The target was a bacterial protein containing a PilZ domain.

Target sequence: MSSDSRFTNNGEINHRTKPRIYEPFPAKVRGVDTNGEAFRIETVIDNLSTGGVYLRLAQPVEQGAKLFIMIRLSTAKSDEMPAPRVAARGVVLRAEPQPDGVYGLAIAFTRHRFLES

Starting minibinder, 86 residues: QKKKEEDDRYEKYLKKIKKILLIFIIFIQMMQEGPPEDDFDDWVEEAKKGGKTDSWDFSEFVSKDDKYMTATPAMRYFMRMLKKLQ

Co-folded model of the target and the binder:
């Protein structure tokens, strides 16, 4: 085992890994599939970081595809407490086939805005 | 008379607080990175490109009247979320 394989404190570990939120925030995704057809999907995300989002779609999209994504930063269904929304343009870094036939997409944000709900 | 219900409620409370704080930290970090150029109208045009005739209208989610959220309204939202847990 290499001499650096053991991480000694939280500071070094934190620098190497961006924090991620593992919450099924509702999301709306628009893009163009591998057939060149526009699609709009409502889904939930798997996780979110400052640099991007991971989510699953039934639509096949290419690596490098551009998507528009709107994420509401709350899982509550009520408007009693309106939550911030992230409007983002992203690029698909990877499309990972899943056992159930959907695709897991790692998406990097290239542009984003926070909106008041 | 220890009550496991009280301990379980406290642990759930702590988990909720940690989630809210993590969301807030990610929000602040993304705001500090700054948006690209301020091209809000371009985002509206991108939202319209694929759906001029369909029932799913991106303008319901990003409209000309939408306000960008800044740090002060964001802090108020997260403080309200924390207060709601009391």

The site spread over the target's strands and loops. It included nonpolar residues such as Ile21, Phe68, Pro84 and Phe114, and the basic residues Arg30, Arg85, Arg89 and Arg113. Every structure and outcome here came from computation, and none from experiment. Each variant was compared with the parent, the best design up to that point.

Predicted effect on affinity, W56I+A74L: beneficial. Neither the binder's loop residue Trp56 nor Ala74 in helix 3 had held a steady contact. Ile56 now rested against target Phe68, and Leu74 reached target Pro84. Binder Phe27 also gained contacts with target Ile21, Phe25 and Leu48, while binder Ile23 lost Phe25. Both new aliphatic side chains found nonpolar partners, which probably helped, though their shares could not be separated. This variant became the parent.

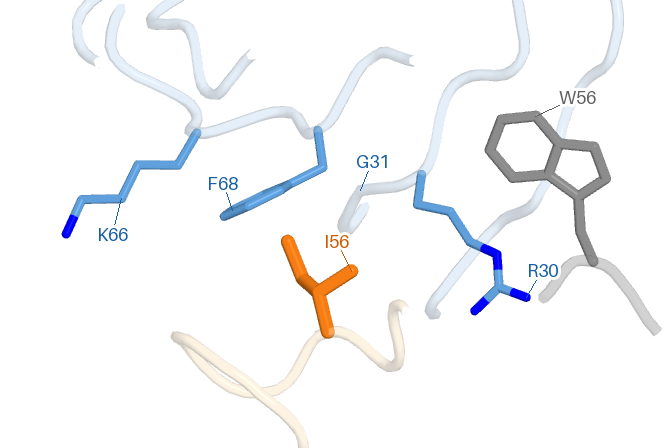
W56I near target Arg30, Gly31, Lys66 and Phe68, with the old binder laid onto the new pose, the old side chain gray, the new one orange and the target's residues blue. Each close-up shows one of several predicted models, with close polar atoms joined by dashes; the text follows the consensus of the predictions, so the two can differ.

Summed up briefly, the prediction for M69Y+Y77R was far worse. Binder Met69, in a loop, had lain against target Pro84, Phe114, Leu115 and Glu116, with a backbone hydrogen bond to Phe114. Tyr77 in helix 3 had covered target Met81 through Pro84 and hydrogen-bonded to Asp79. The variant had no reliable binding arrangement to inspect. A rigid ring replacing flexible methionine, or a charge on a largely nonpolar patch, could each have been responsible.

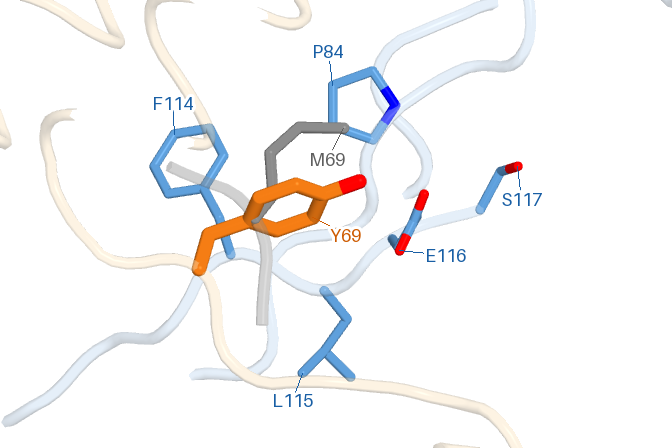
M69Y with target Pro84, Phe114, Leu115, Glu116 and Ser117.

Next came E33S+D54S, which left predicted binding about the same. Binder Glu33 in helix 1 had hydrogen-bonded to target Thr50, and loop residue Asp54 had only grazed target Phe68. Neither serine kept a steady contact, so those interactions seemed dispensable in this parent, which was retained.

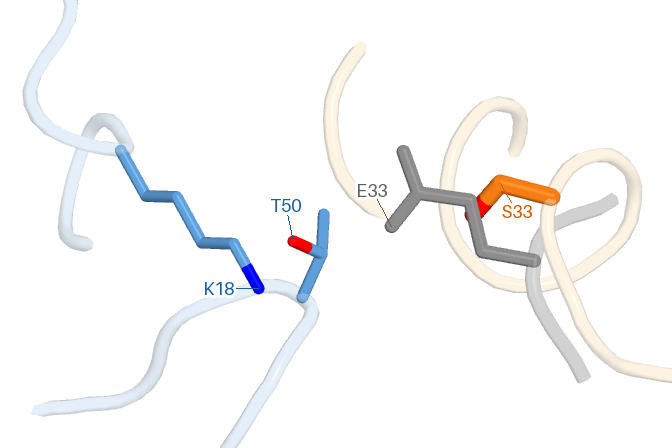
E33S with target Lys18 and Thr50.

The expected effect of M30T+F58Y on affinity was strongly detrimental. Binder Met30 in helix 1 had nestled among target Thr50, Phe109, His112 and Phe114, with a backbone hydrogen bond to His112. Loop residue Phe58 had leaned on target Phe68. The model could not place the variant with confidence. Short, branched threonine probably lacked methionine's reach, but the added hydroxyl at position 58 remained a possible cause too.

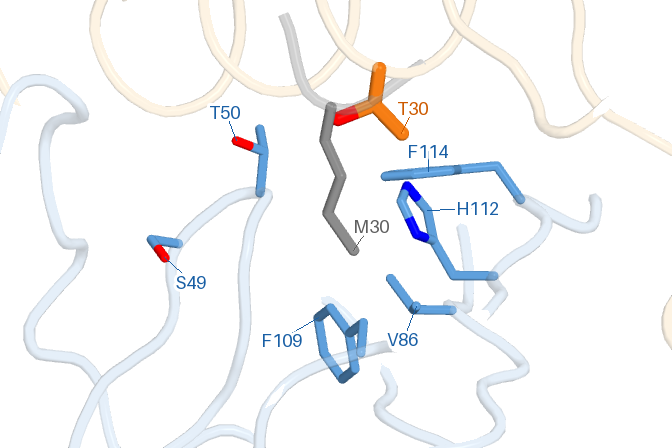
M30T with target Ser49, Thr50, Val86, Phe109, His112 and Phe114.

In short, V62A+Y77A was predicted to be much worse. Binder Val62, in a loop, had touched target Leu115, and Tyr77 had spanned the target's Met81 to Pro84 loop. No dependable complex emerged. Both alanines removed nonpolar surface, and losing the whole tyrosine ring was plausibly the greater cost.

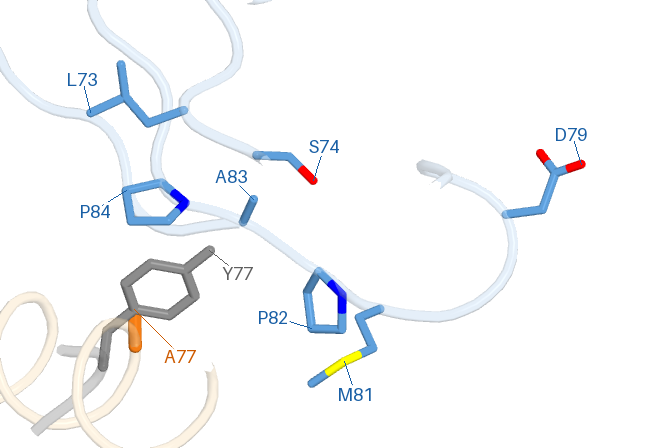
Y77A with target Leu73, Ser74, Asp79 and Met81 through Pro84.

Turning to F27Y+M31E+D57E, the changes badly hurt predicted binding. In helix 1, binder Phe27 had sat among target Ile21, Phe25, Leu48, Leu73 and Phe114, with Met31 also against Phe114. Loop residue Asp57 had merely brushed target Arg30. The variant's placement was too uncertain to read. A hydroxyl and a carboxylate are costly to bury without polar partners, so the helix 1 changes were the likelier culprits.

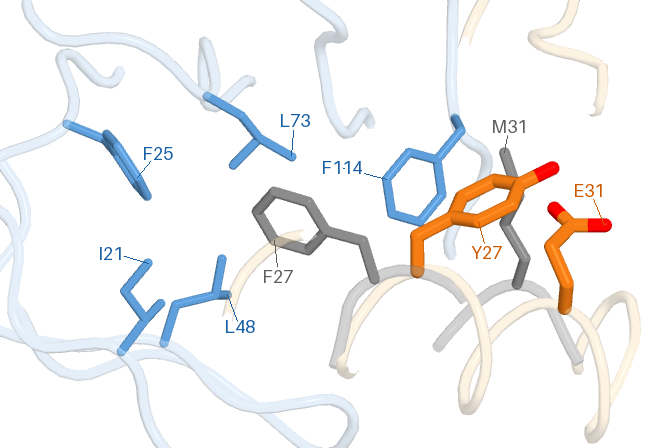
F27Y and M31E with target Ile21, Phe25, Leu48, Leu73 and Phe114.

Computed effect on affinity, F27L+D38E+E46D: favorable. Binder Leu27 kept target Ile21, Leu73 and Phe114 but gave up Phe25 and Leu48, while binder Ile23 gained target Glu23. Positions 38, in a loop, and 46, in helix 2, had no steady contact before or after. The contacts did not readily explain the gain, but position 27 evidently did not need an aromatic ring. All three changes entered the parent.

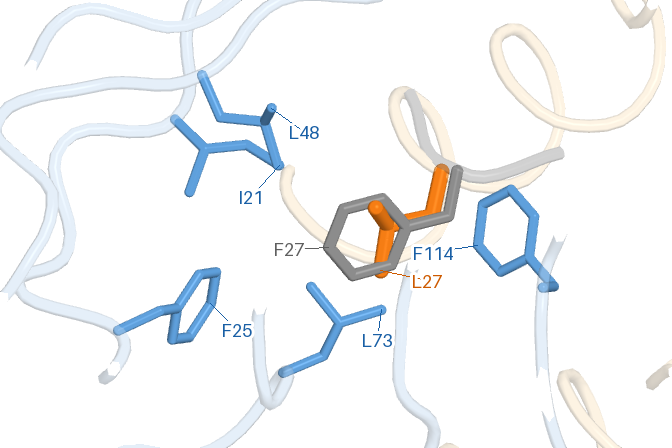
F27L with target Ile21, Phe25, Leu48, Leu73 and Phe114.

In a word, the prediction for D57N+E60D was neutral. In the binder's loop, Asn57 preserved the backbone hydrogen bond from Asp57 to target Arg30, an interaction that needs no particular side chain. Asp60 kept Glu60's salt bridges to target Arg30 and Arg40 and also lay against Arg30. Either acid apparently served, and the parent stayed.

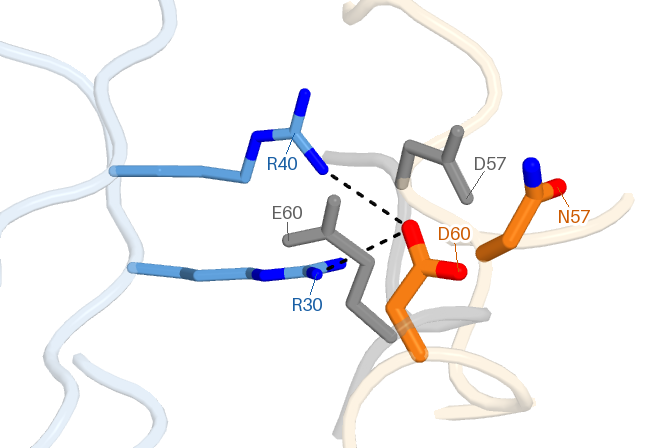
E60D and D57N with target Arg30 and Arg40.

As for G51A+E60D, it helped predicted binding. Binder Asp60 again kept both salt bridges, and loop position 51 had no steady contact as glycine or alanine. Elsewhere, binder Thr53 gained target Phe68 and binder Pro73 gained target Glu116, while binder Asp57, Phe61 and Val62 lost their respective contacts with Arg30, Val29 and Leu115. Since E60D had brought no gain alongside D57N, G51A was the likelier contributor, perhaps by restricting a flexible loop. This variant became the parent.

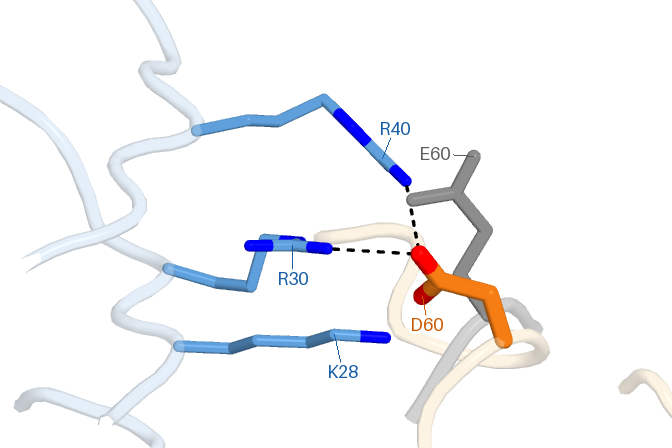
E60D with target Lys28, Arg30 and Arg40.

The modelled effect of D54I+M69I on affinity was severely detrimental. In this parent, binder Asp54 formed a salt bridge with target Arg89, and Met69 still lay between target Pro84 and the Phe114 to Glu116 stretch. No trustworthy arrangement was found for the variant. Isoleucine could not replace the charge at 54, and its branching may have fitted poorly at 69.

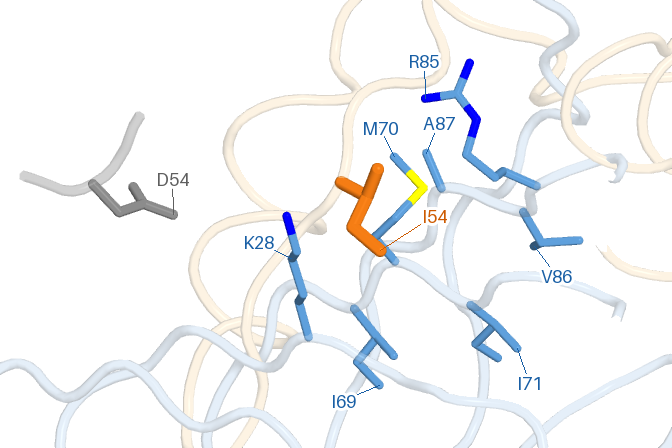
D54I, with the variant laid onto the earlier design's pose, and target Lys28, Ile69 through Ile71 and Arg85 through Ala87.

One word covered the prediction for G34Y+A47S+Y68K: worse. Binder Tyr34 settled against target His112, which the loop glycine had only skimmed, and hydrogen-bonded to the backbone of target Phe109. Ser47 in helix 2 made faint contact with target Phe68 and Arg89, where alanine had made no steady one. The binder's loop residue Tyr68 had rested on target Arg113 and Leu115, whereas Lys68 lost Leu115 and put a positive charge beside Arg113. That repulsion, and binder Ile56 losing Phe68, may have outweighed the new contacts.

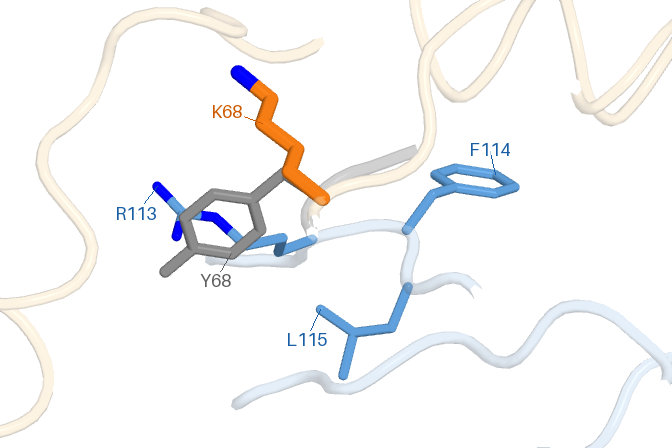
Y68K with target Arg113, Phe114 and Leu115.

Then came G34Y+W43Y+M69I, which greatly weakened predicted binding. Binder Tyr34 again met target His112. Trp43 in helix 2 had covered target Phe68, Ala87, Ala88 and Arg89. Tyr43 kept the first two, reached Arg111 and hydrogen-bonded to the backbones of Ala87 and His112, but left Ala88 and Arg89. Binder Ile69 retained the backbone bond to target Phe114 yet lost Pro84. New hydrogen bonds apparently did not compensate for the reach of tryptophan and methionine.

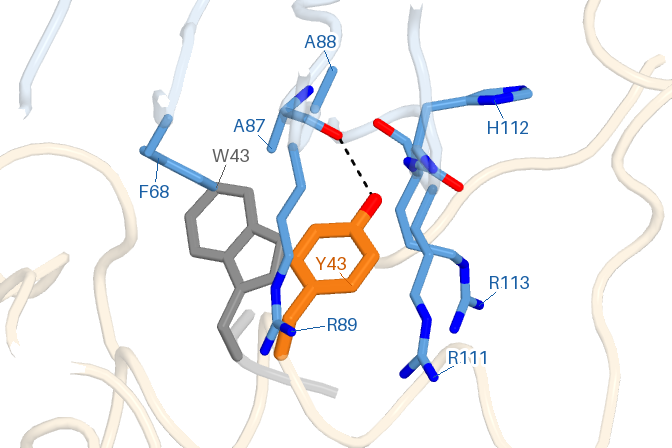
W43Y with target Phe68, Ala87 through Arg89 and Arg111 through Arg113.

Expected effect on affinity, Q29E+M30W+P36L: very unfavorable. In helix 1, binder Glu29 lost the glutamine's light touch on target Pro19 and Thr50. Trp30 kept methionine's partners and added target Leu48 and Ser49. Loop residue Leu36, unlike the proline, engaged target Thr110 through His112, including a backbone hydrogen bond. Meanwhile binder Pro35, Thr53 and Ile56 lost target Arg111, Phe68 and Gly31, respectively. The bulkier residues may have displaced their neighbors, but the contacts did not clearly account for so large a drop.

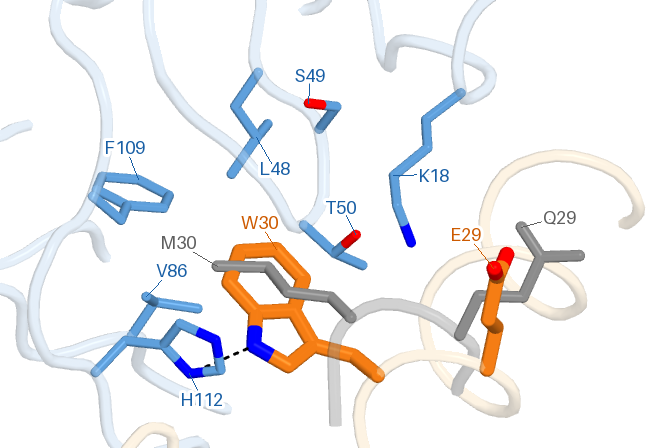
M30W and Q29E with target Lys18, Leu48, Ser49, Thr50, Val86, Phe109 and His112.

Put simply, I23L+D66N was computed to be far worse. In helix 1, binder Leu23 kept the isoleucine's contact with target Ile21 but traded Glu23 for Phe25. Nearby contacts shifted, with binder Leu27 losing Ile21 and Met30 losing target Val86. In the loop, Asn66 touched target Leu115 but lacked Asp66's salt bridge to target Arg85. Both the missing charge pair and the reseated helix were plausible causes.

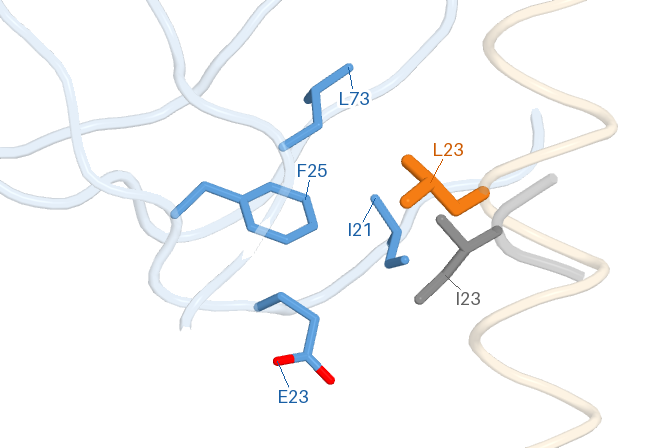
I23L with target Ile21, Glu23, Phe25 and Leu73.

With D41S+Y77F+R80L, predicted binding suffered heavily. Binder Ser41 lost the loop aspartate's marginal contact with target Arg111. In helix 3, Phe77 kept tyrosine's contacts with target Met81, Ala83 and Pro84, and Leu80 touched Met81 as arginine had. Binder Pro73 lost target Glu116. These modest differences left the size of the decline unexplained.

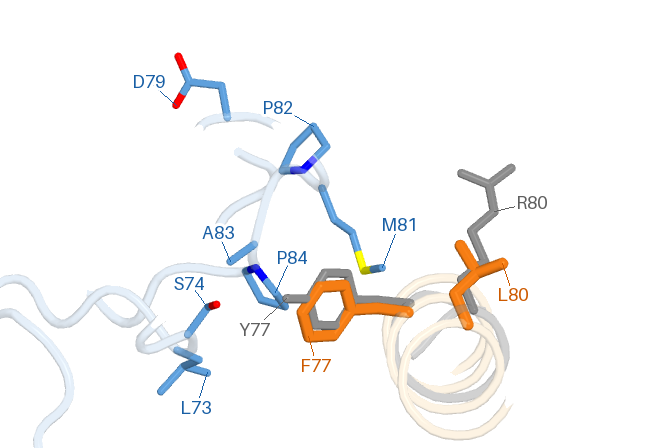
Y77F and R80L with target Leu73, Ser74, Asp79 and Met81 through Pro84.

The predicted effect of Q29E+W43Y on affinity was detrimental. The binder shifted on the target. Its Glu29 now pressed against target Thr50, which glutamine had only grazed, but Tyr43 had no steady contact where tryptophan had covered target Phe68 and Ala87 through Arg89. Together with the earlier Tyr43 variant, this suggested that the larger indole ring helped seat helix 2, although the change was never tested alone.

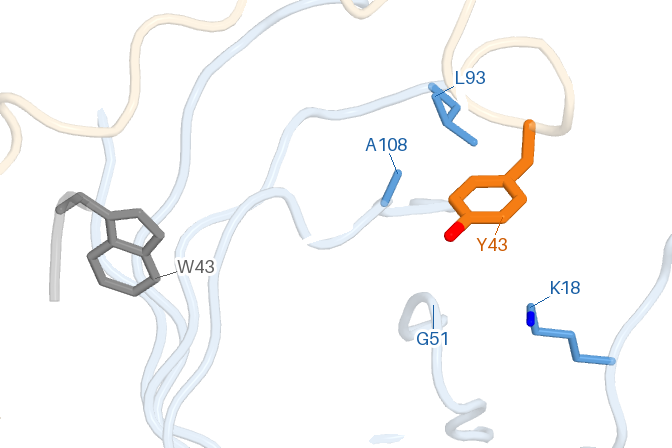
W43Y, with the old binder laid onto the new pose, and target Lys18, Gly51, Leu93 and Ala108.

In a word, I17A+A47S was expected to be worse. Binder position 17 in helix 1 had no steady contact before or after, and Ser47 only brushed target Val32. Yet binder Trp43 lost target Ala87, and Thr53 and Ile56 both lost Phe68, despite gains elsewhere at Arg30 and Leu115. The changes may have acted indirectly, by loosening the binder's own fold.

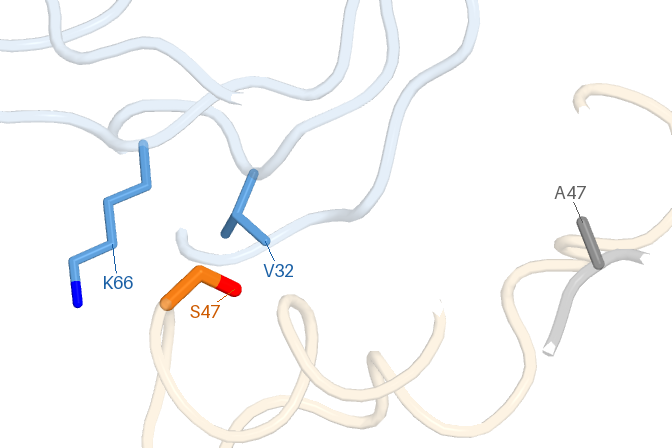
A47S, with the old binder laid onto the new pose, and target Val32 and Lys66.

The best design overall carried F27L+D38E+E46D+G51A+W56I+E60D+A74L. It was predicted to bind far better than the start, with a confidently modelled interface.

Final sequence: QKKKEEDDRYEKYLKKIKKILLIFIILIQMMQEGPPEEDFDDWVEDAKKGAKTDSIDFSDFVSKDDKYMTATPLMRYFMRMLKKLQ

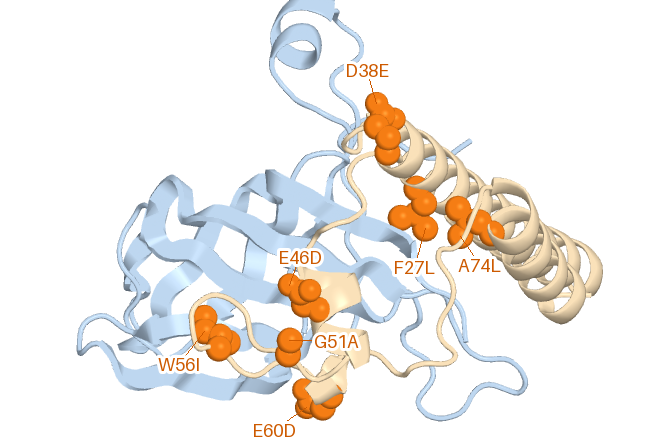
The whole final complex, with the target pale blue, the binder pale orange and the side chains that differ from the start as orange spheres.

The predictions favored a binder that covered several nonpolar patches, though grouped changes left each position's role an inference. On helix 1, they favored Ile23 and Leu27 against target Ile21, and Leu27, Met30 and Met31 around target Phe114, with a long, flexible side chain at 30. Target Phe68 was best served by the large ring of binder Trp43 together with Ile56 and Phe58. Target Pro84 suited unbranched Met69, aliphatic Leu74 and aromatic Tyr77 from the binder.

Around these patches, the favored design paired binder Asp60 with target Arg30 and Arg40, Asp66 with Arg85, and Asp54 with Arg89. Glutamate also served at 60. The predictions argued against burying polar groups near Phe114, placing a positive charge beside Arg113, removing the acid at 66, or substituting binder Met30, Trp43, Met69 and Tyr77 in the ways tried, even where a replacement added contacts.